Engineer: The target is the toxin Doc from a Candidatus Anoxychlamydiales bacterium, possibly just one domain of it: MKTYFLSYEQILFIHKNQIKNYGGIYSIRDKNLLKSAIAQPKITFKGKYLHPNIFQMAAAYLFHIVNNHPFIDGNKRTGLVAALIFLEINNIVFKESNEKVEKNVLKIAQGKMDKNEIAIWLKSRSK

The starting binder is a nanobody, numbered sequentially along its chain: QVQLQESGGGLVQAGGSLRLSCAASGNTFINYRMGWYRQAPGKEREFVAAILRDGSTEYADSVKGRFTISRDNAKNTVYLQMNSLKPEDTAVYYCASIANLYWGQGTQVTVSS

Modelled complex:
Amino acid sequence: MKTYFLSYEQILFIHKNQIKNYGGIYSIRDKNLLKSAIAQPKITFKGKYLHPNIFQMAAAYLFHIVNNHPFIDGNKRTGLVAALIFLEINNIVFKESNEKVEKNVLKIAQGKMDKNEIAIWLKSRSK
Amino acid sequence: QVQLQESGGGLVQAGGSLRLSCAASGNTFINYRMGWYRQAPGKEREFVAAILRDGSTEYADSVKGRFTISRDNAKNTVYLQMNSLKPEDTAVYYCASIANLYWGQGTQVTVSS
């Protein structure tokens, strides 16, 4: 089954939306770190994805956008929404309480939750 | 600027039908997934139905078989056909875009006994 990935322009659209709705400076801090974060979900080795399932790819969006800190503001919100939109364009719907989402995104930003743990969490709340 | 505008709500007798519409304006990116949610007084907003880019649909168990979601891409509009309505379907119905980035203002549906 073909996997649909987010483009650079779609990530910028998501970021603009998050800044408009929740505040902060609409600016890219490091364009190369942004491009690196967006590339992670689709990286291959010997013709196979390094993130071999949809949830690991979604986790890569969330983890690398948050921790590469490519924007001046809105990295946590943009990383989360990018991961959720990636799941949805691949026909997967994630449902979780706002409280748990906020807690886990904070853990990710603090380095307390790795990509594998994120993928397990996303899968556990998806159908 | 992205806007979602619901219409088609109203008062209807139990067993009746209504068709809700959600017109989307702005960037077509938000149309990858469109959905309907509802909120009854004193209750949390709950999922009703969604339609994805590939045309696949999802329904809450409580509405399966009675409600049909569809889309008209030329009009950027999503529809919810609601048949065999019950008093428990009474709620404000909200249209939502992909990842719930955008919400409409809601349209009231009231089903009387």
């Amino acid at each position: 089954m073909k996997t649909y990935f987010l483009s650079y322009e779609q990530i910028l659209f998501i970021h603009k939306n998050q800044i408009k709705n929740y505040g902060g400076i609409y600016s890219i801090r490091d364009k190369n770190l942004l491009k690196s974060a967006i590339a992670q979900p689709k990286i291959t080795f010997k013709g196979k994805y390094l993130h071999p399932n949809i949830f690991q790819m979604a986790a890569a969006y969330l983890f690398h956008i948050v921790n590469n800190h490519p924007f001046i503001d809105g990295n946590k919100r943009t990383g989360l929404v990018a991961a959720l939109i990636f799941l949805e364009i691949n026909n997967i719907v994630f449902k979780e309480s706002n409280e748990k989402v906020e807690k886990n995104v904070l853990k990710i930003a603090q380095g307390k939750m790795d990509k594998n743990e994120i993928a397990i969490w996303l899968k556990s709340r998806s159908k | 600027q992205v806007q979602l505008q619901e219409s088609g709500g109203g008062l209807v007798q139990a067993g009746g039908s209504l068709r809700l519409s959600c017109a989307a304006s702005g960037n077509t990116f938000i149309n990858y997934r469109m959905g309907w949610y509802r909120q009854a007084p004193g209750k949390e907003r709950e999922f009703v139905a969604a339609i994805l880019r590939d045309g696949s649909t999802e329904y809450a168990d409580s509405v399966k078989g009675r409600f049909t979601i569809s889309r008209d891409n030329a009009k950027n509009t999503v529809y919810l056909q609601m048949n065999s309505l019950k008093p428990e379907d009474t709620a404000v119905y909200y249209c939502a875009s992909i990842a719930n980035l955008y919400w409409g203002q809601g349209t009231q549906v009231t089903v009387s006994s």

How does it sit?

Analyst: Every structure and binding effect here is a computed prediction, not a measurement. The nanobody lies against a largely helical surface. In CDR1, Phe29 nestles among target Gln10, Phe13, Ile14 and Ile85, while Asn27 and Ile30 touch Phe13. In CDR3, Ile98, Ala99 and Leu101 gather on target Ile85, and Ala99's backbone hydrogen-bonds to Glu88. CDR2 reaches the target's Tyr4, Asn91 and Lys127.

Engineer: Is binding worse or better with E58F/I98H/Y102Q in the first round?

Analyst: Far worse, by prediction, with no dependable pose. Binder Glu58 forms a salt bridge with target Lys127, Ile98 rests on Ile85 and Glu88, and Tyr102 hydrogen-bonds to Asn17. Charge, hydrophobic shape and reach change together, so no single replacement takes the blame.

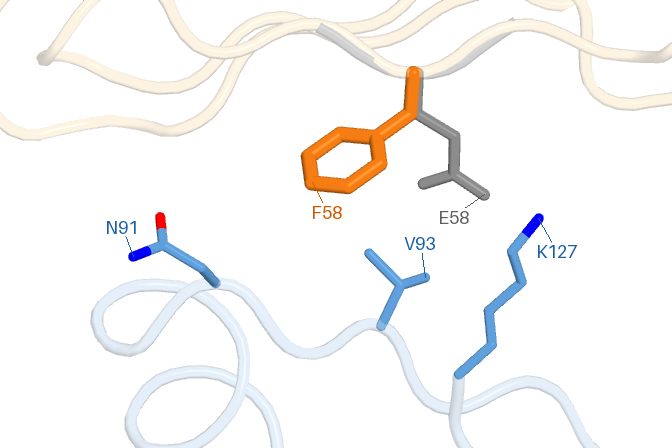
E58F laid onto the earlier pose near target Asn91, Val93 and Lys127, with the old side chain gray, the new one orange and target residues blue. Only one of the repeated predictions is pictured each time, with dashes for its possible hydrogen bonds; the text counts only contacts that most of the models share.

Engineer: Could R33Y weaken the interaction?

Analyst: Yes, it likely weakens it greatly. Arg33 in CDR1 lies against target Glu88 and Val93, and with tyrosine the model cannot place the binder reliably. A flexible positive side chain probably suits that acidic neighbor better than a rigid ring.

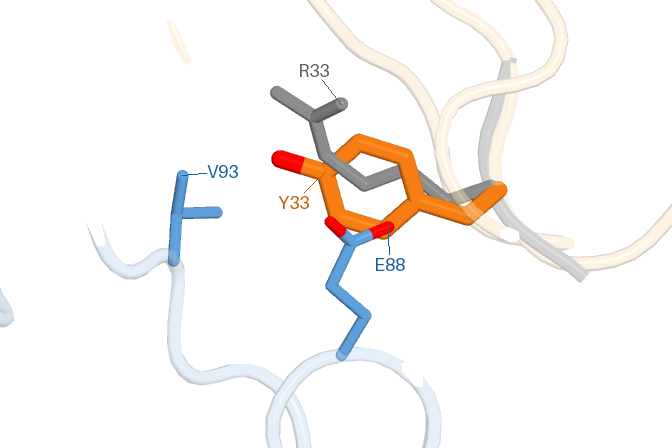
R33Y overlaid on the earlier pose, with target Glu88 and Val93.

Engineer: Suppose Y32L/D54Y/I98V were introduced. What would happen?

Analyst: Binding would probably weaken. Leu32 keeps the tyrosine's contact with target Ile89, and Val98 still meets Ile85 and Glu88. Asp54 only grazes target Asn91, whereas Tyr54 leans on Tyr4 and hydrogen-bonds to it. These contacts don't explain the decline, though the smaller residues at 32 and 98 may fill their spaces less well.

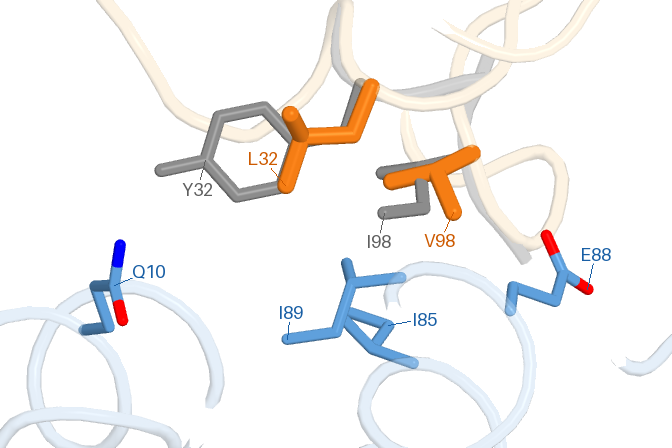
I98V and Y32L beside target Gln10, Ile85, Glu88 and Ile89.

Engineer: Does L52M make binding worse or better?

Analyst: Better, in the prediction. Methionine in CDR2 rests on target Asn91 as leucine does, and binder Arg33 loses its contact with Glu88, so the contacts offer no clear reason. Perhaps an unbranched, flexible chain settles more easily here. L52M enters the working design.

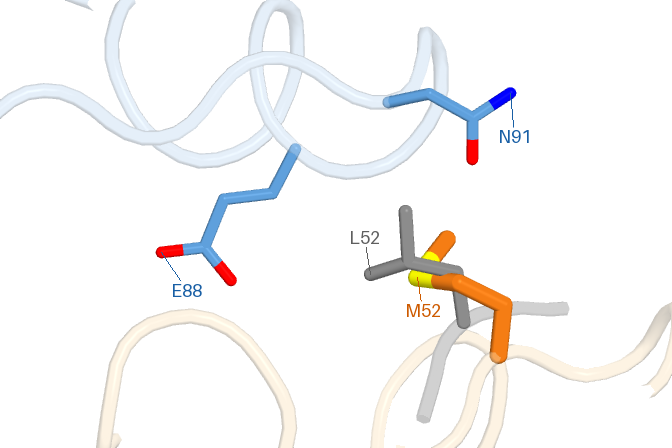
L52M with target Glu88 and Asn91.

Engineer: Might F29L/I30L/A99G weaken it?

Analyst: Yes, that is likely. Leu29 keeps target Gln10 and Ile85 but loses the ring's contacts with Phe13 and Ile14. Leu30 also lets go of Phe13. Gly99 retains the backbone hydrogen bond to Glu88 but has no side chain to meet Ile85. Together they appear to uncover the hydrophobic patch.

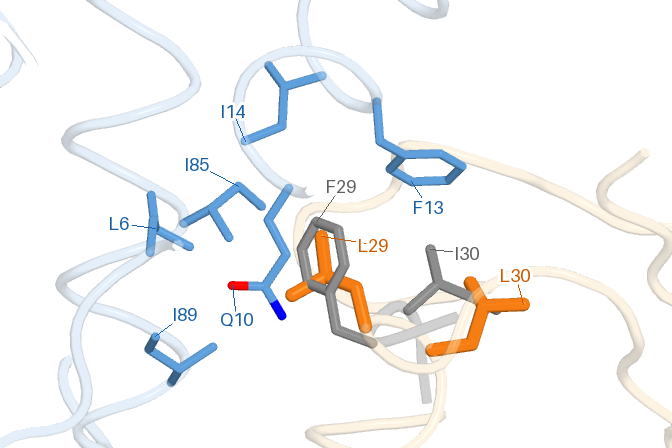
F29L and I30L among target Leu6, Gln10, Phe13, Ile14, Ile85 and Ile89.

Engineer: Suppose the working design takes M52N?

Analyst: Binding would probably fall sharply, and no trustworthy pose emerges. Although Met52's partner, target Asn91, is polar, a short amide seems a poor substitute for the nonpolar bulk that both leucine and methionine supply.

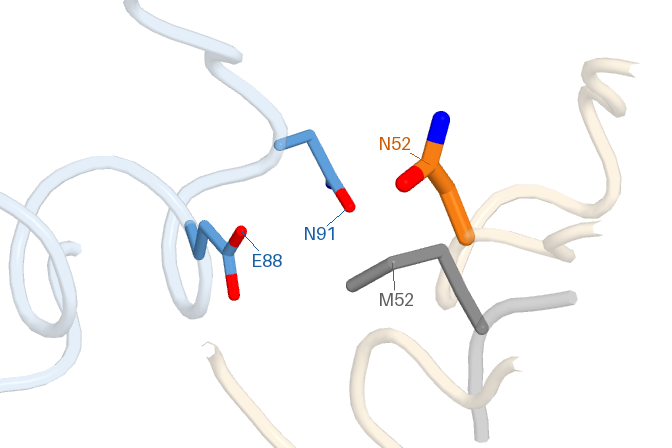
M52N next to target Glu88 and Asn91.

Engineer: Is S56N worse or better?

Analyst: Neither; predicted binding is about the same. Serine and asparagine both lack a lasting target contact at this CDR2 position, so exchanging these small polar residues seems to matter little. Ser56 stays.

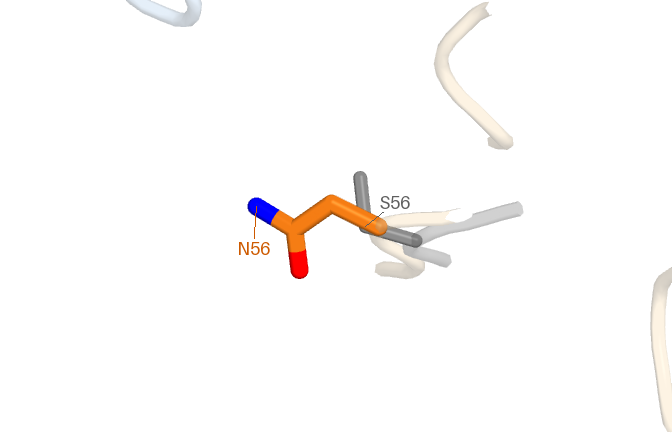
S56N, with no target residue close enough to be drawn.

Engineer: Could I98L loosen the interaction?

Analyst: Yes, it is predicted to weaken it greatly. Leucine keeps target Ile85 but loses Glu88. Binder Arg33 regains Glu88, yet Ile30 comes off Phe13 and Ala99 off Ile85. The two isomers differ in where they branch, so isoleucine's shape probably helps seat the neighboring residues too.

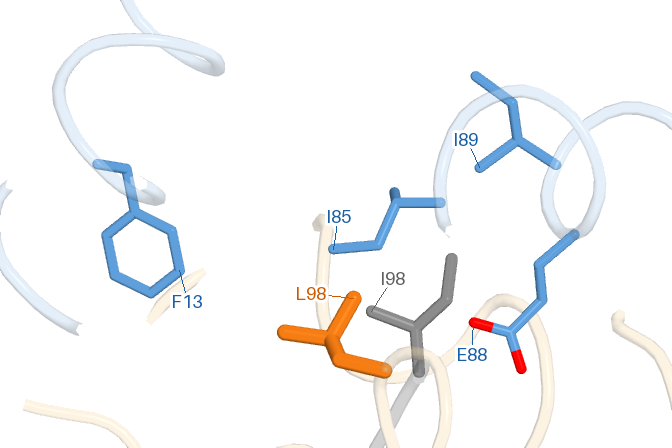
I98L with target Phe13, Ile85, Glu88 and Ile89.

Engineer: What would happen with E58V?

Analyst: Binding would probably drop steeply, leaving no reliable pose. In the working design Glu58 no longer holds a steady target contact, so a broken salt bridge doesn't explain this. Its negative charge may still help at a distance, or help the nanobody keep its shape.

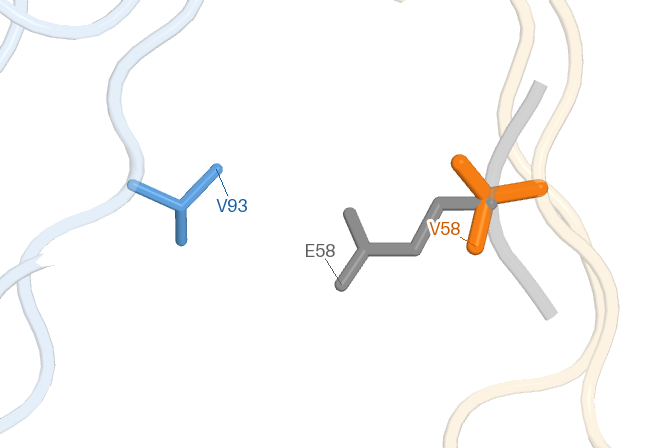
E58V near target Val93.

Engineer: Is binding worse or better with I30F/M52T/I98G?

Analyst: Predicted to be far worse, with the binder's placement unresolved. Ile30's contact with target Phe13, Met52's with Asn91, and Ile98's with Ile85 and Glu88 are all altered. Shrinking positions 52 and 98 is a plausible cause, given earlier rounds, but the effects cannot be separated.

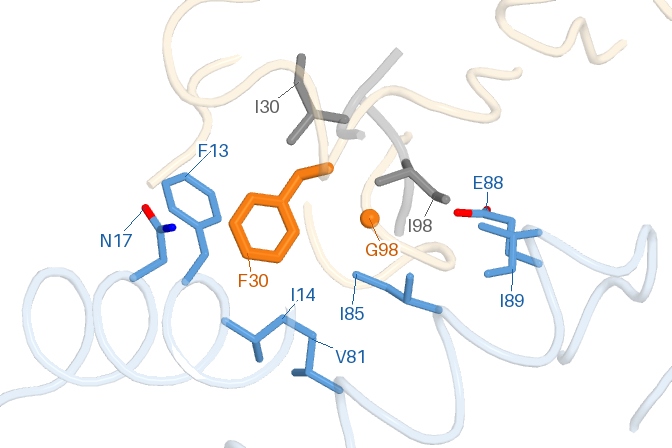
I30F and I98G amid target Phe13, Ile14, Asn17, Val81, Ile85, Glu88 and Ile89.

Engineer: Could T28F weaken binding?

Analyst: Yes, probably severely; the model finds no convincing pose. Thr28 has no steady target contact to lose. It sits between Asn27 and Phe29, which both touch target Phe13, so a bulky ring might disturb how CDR1 presents them.

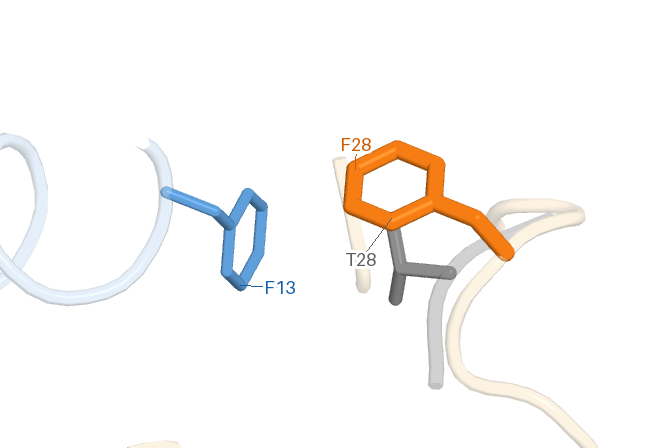
T28F laid onto the earlier pose beside target Phe13.

Engineer: Suppose we introduce E58L/A99L/L101R?

Analyst: Binding would probably be much weaker, again without a settled pose. Here Leu101 lies against target Phe13, Asn17 and Ile85, and arginine would bring charge to that largely hydrophobic spot. Leucine may also crowd Ala99's place by Ile85, and the acid at 58 disappears. Any of these could contribute.

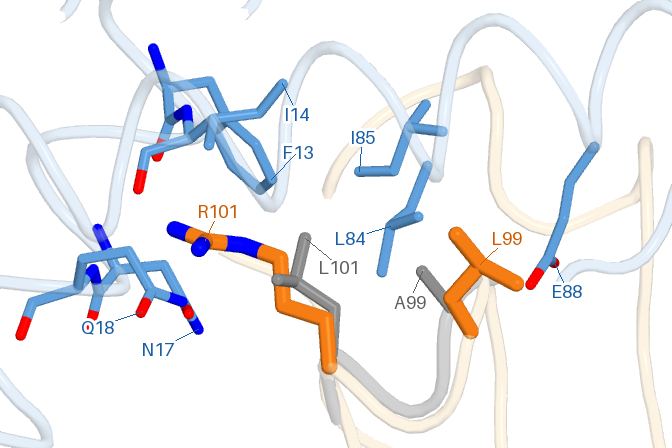
L101R and A99L overlaid on the earlier pose, with target Phe13, Ile14, Asn17, Gln18, Leu84, Ile85 and Glu88.

Engineer: Is I30V worse or better?

Analyst: Neither, as modelled. Valine preserves the contact with target Phe13, although binder Val2 loses its own. Trimming one carbon seems tolerable while that contact survives. The working design keeps Ile30.

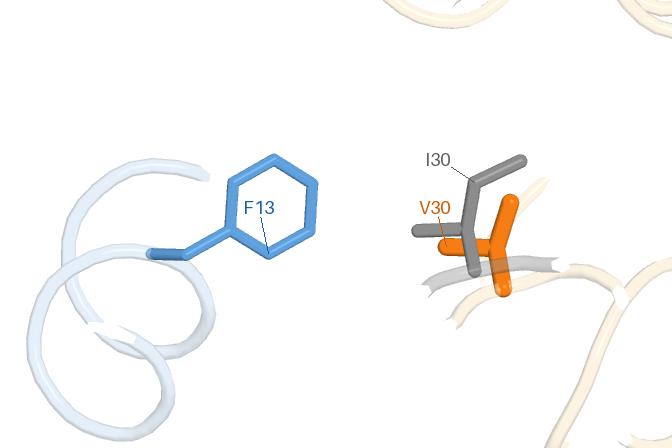
I30V beside target Phe13.

Engineer: Could I30F/N31L/A99V weaken the interaction?

Analyst: Unlikely; it should strengthen it. Phe30 reaches target Ile14 as well as Phe13. Val99 keeps Ile85 and the backbone hydrogen bond, and adds packing against Leu84 and Glu88. Leu31, like asparagine, makes no lasting contact. Binder Gln1, Phe29 and Leu101 gain target Asn17, Leu6 and Val81 respectively, while Val2 and Tyr102 leave Phe13. Fuller hydrophobic coverage is the likely reason, though no replacement earns the credit alone. All three are carried forward.

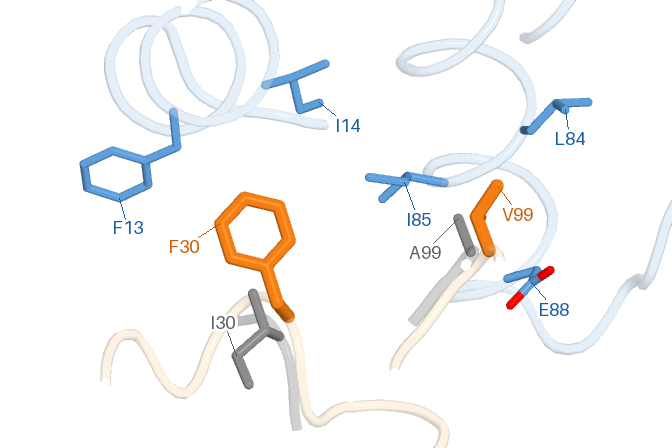
A99V and I30F with target Phe13, Ile14, Leu84, Ile85 and Glu88.

Engineer: Suppose E58D is added. What happens?

Analyst: Binding would likely improve. Glu58 has no steady partner, while Asp58 just brushes target Lys127. That is too little to explain the gain, but alongside the valine result it suggests that an acid suits this position. Asp58 joins the working design.

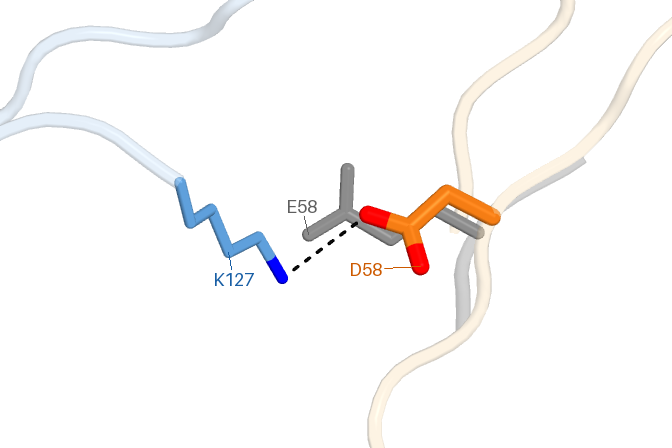
E58D with target Lys127.

Engineer: Is binding worse or better with S56R/L101M/Y102F?

Analyst: Far worse, by prediction, despite new contacts. Arg56 rests on target Asn91, which serine only skims, and Met101 adds Ile14 and Asn17 to leucine's Val81. But Phe102, lacking the hydroxyl, trades the hydrogen bond to Asn17 for contact with Phe13. Binder Phe29 shifts from Phe13 and Ile14 toward Ile89, while Phe30 picks up Ile14 and Ile85. The lost bond and displaced Phe29 may outweigh the additions.

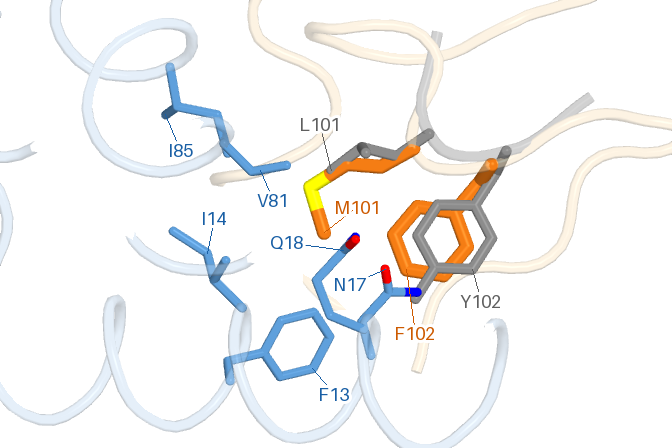
L101M and Y102F near target Phe13, Ile14, Asn17, Gln18, Val81 and Ile85.

Engineer: Could M52D/I98T/Y102K weaken it?

Analyst: Yes, likely by a lot, and no credible pose remains. Met52 now lies on target Ile89, and Ile98 on Ile85 and Glu88, so aspartate and threonine would put polar groups against hydrophobic surface. Lysine also replaces the tyrosine that bonds to Asn17. Their separate costs are unknown.

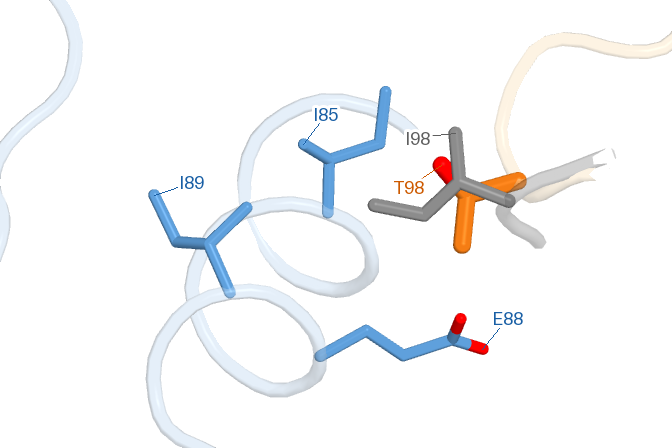
I98T laid onto the earlier pose, with target Ile85, Glu88 and Ile89.

Engineer: And if N27I were introduced?

Analyst: Binding would probably weaken greatly. Asn27 touches target Phe13; isoleucine doesn't, and binder Phe29 loses Phe13 too. Asparagine may support a CDR1 conformation that a branched hydrophobic residue cannot, even beside an aromatic partner.

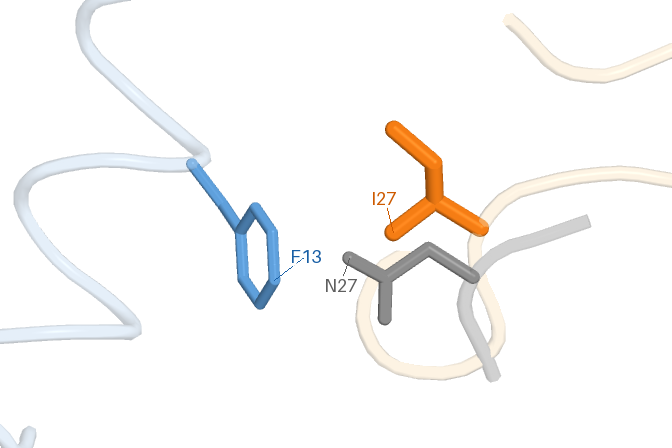
N27I with target Phe13.

Engineer: Which design comes out best overall?

Analyst: The one carrying I30F/N31L/L52M/E58D/A99V, with a confidently modelled interface and far better predicted binding than the start: QVQLQESGGGLVQAGGSLRLSCAASGNTFFLYRMGWYRQAPGKEREFVAAIMRDGSTDYADSVKGRFTISRDNAKNTVYLQMNSLKPEDTAVYYCASIVNLYWGQGTQVTVSS

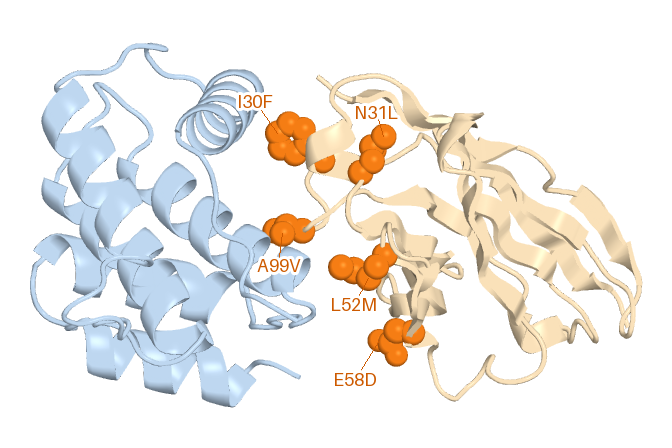
The whole final complex, with the target pale blue, the binder pale orange and side chains that differ from the start as orange spheres.

Engineer: So what does this target want from a binder?

Analyst: The predictions favor well-fitted hydrophobic cover over target Phe13, Ile14, Leu84, Ile85 and Ile89. In the best design, binder Phe29 and Phe30 supply aromatic rings, Ile98 and Val99 supply compact branched chains, Tyr32 and Met52 cover Ile89, and Leu101 meets Val81. Polar anchors complete the fit: Arg33 forms a salt bridge with target Glu88, Val99's backbone bonds to that same glutamate, and Tyr102 bonds to Asn17. An acid, preferably aspartate, is favored at binder position 58, as are Asn27 and Thr28 in CDR1.

The predictions argue against short polar residues at 52, tyrosine at 33, hydrophobic replacements at 27, 28 or 58, and even a shift in branching at 98. The preferences at 29, 32, 99, 101 and 102 are less certain, because those positions only change in combination. Extra contacts appear to help only when the central fit around target Phe13 and Ile85 is preserved.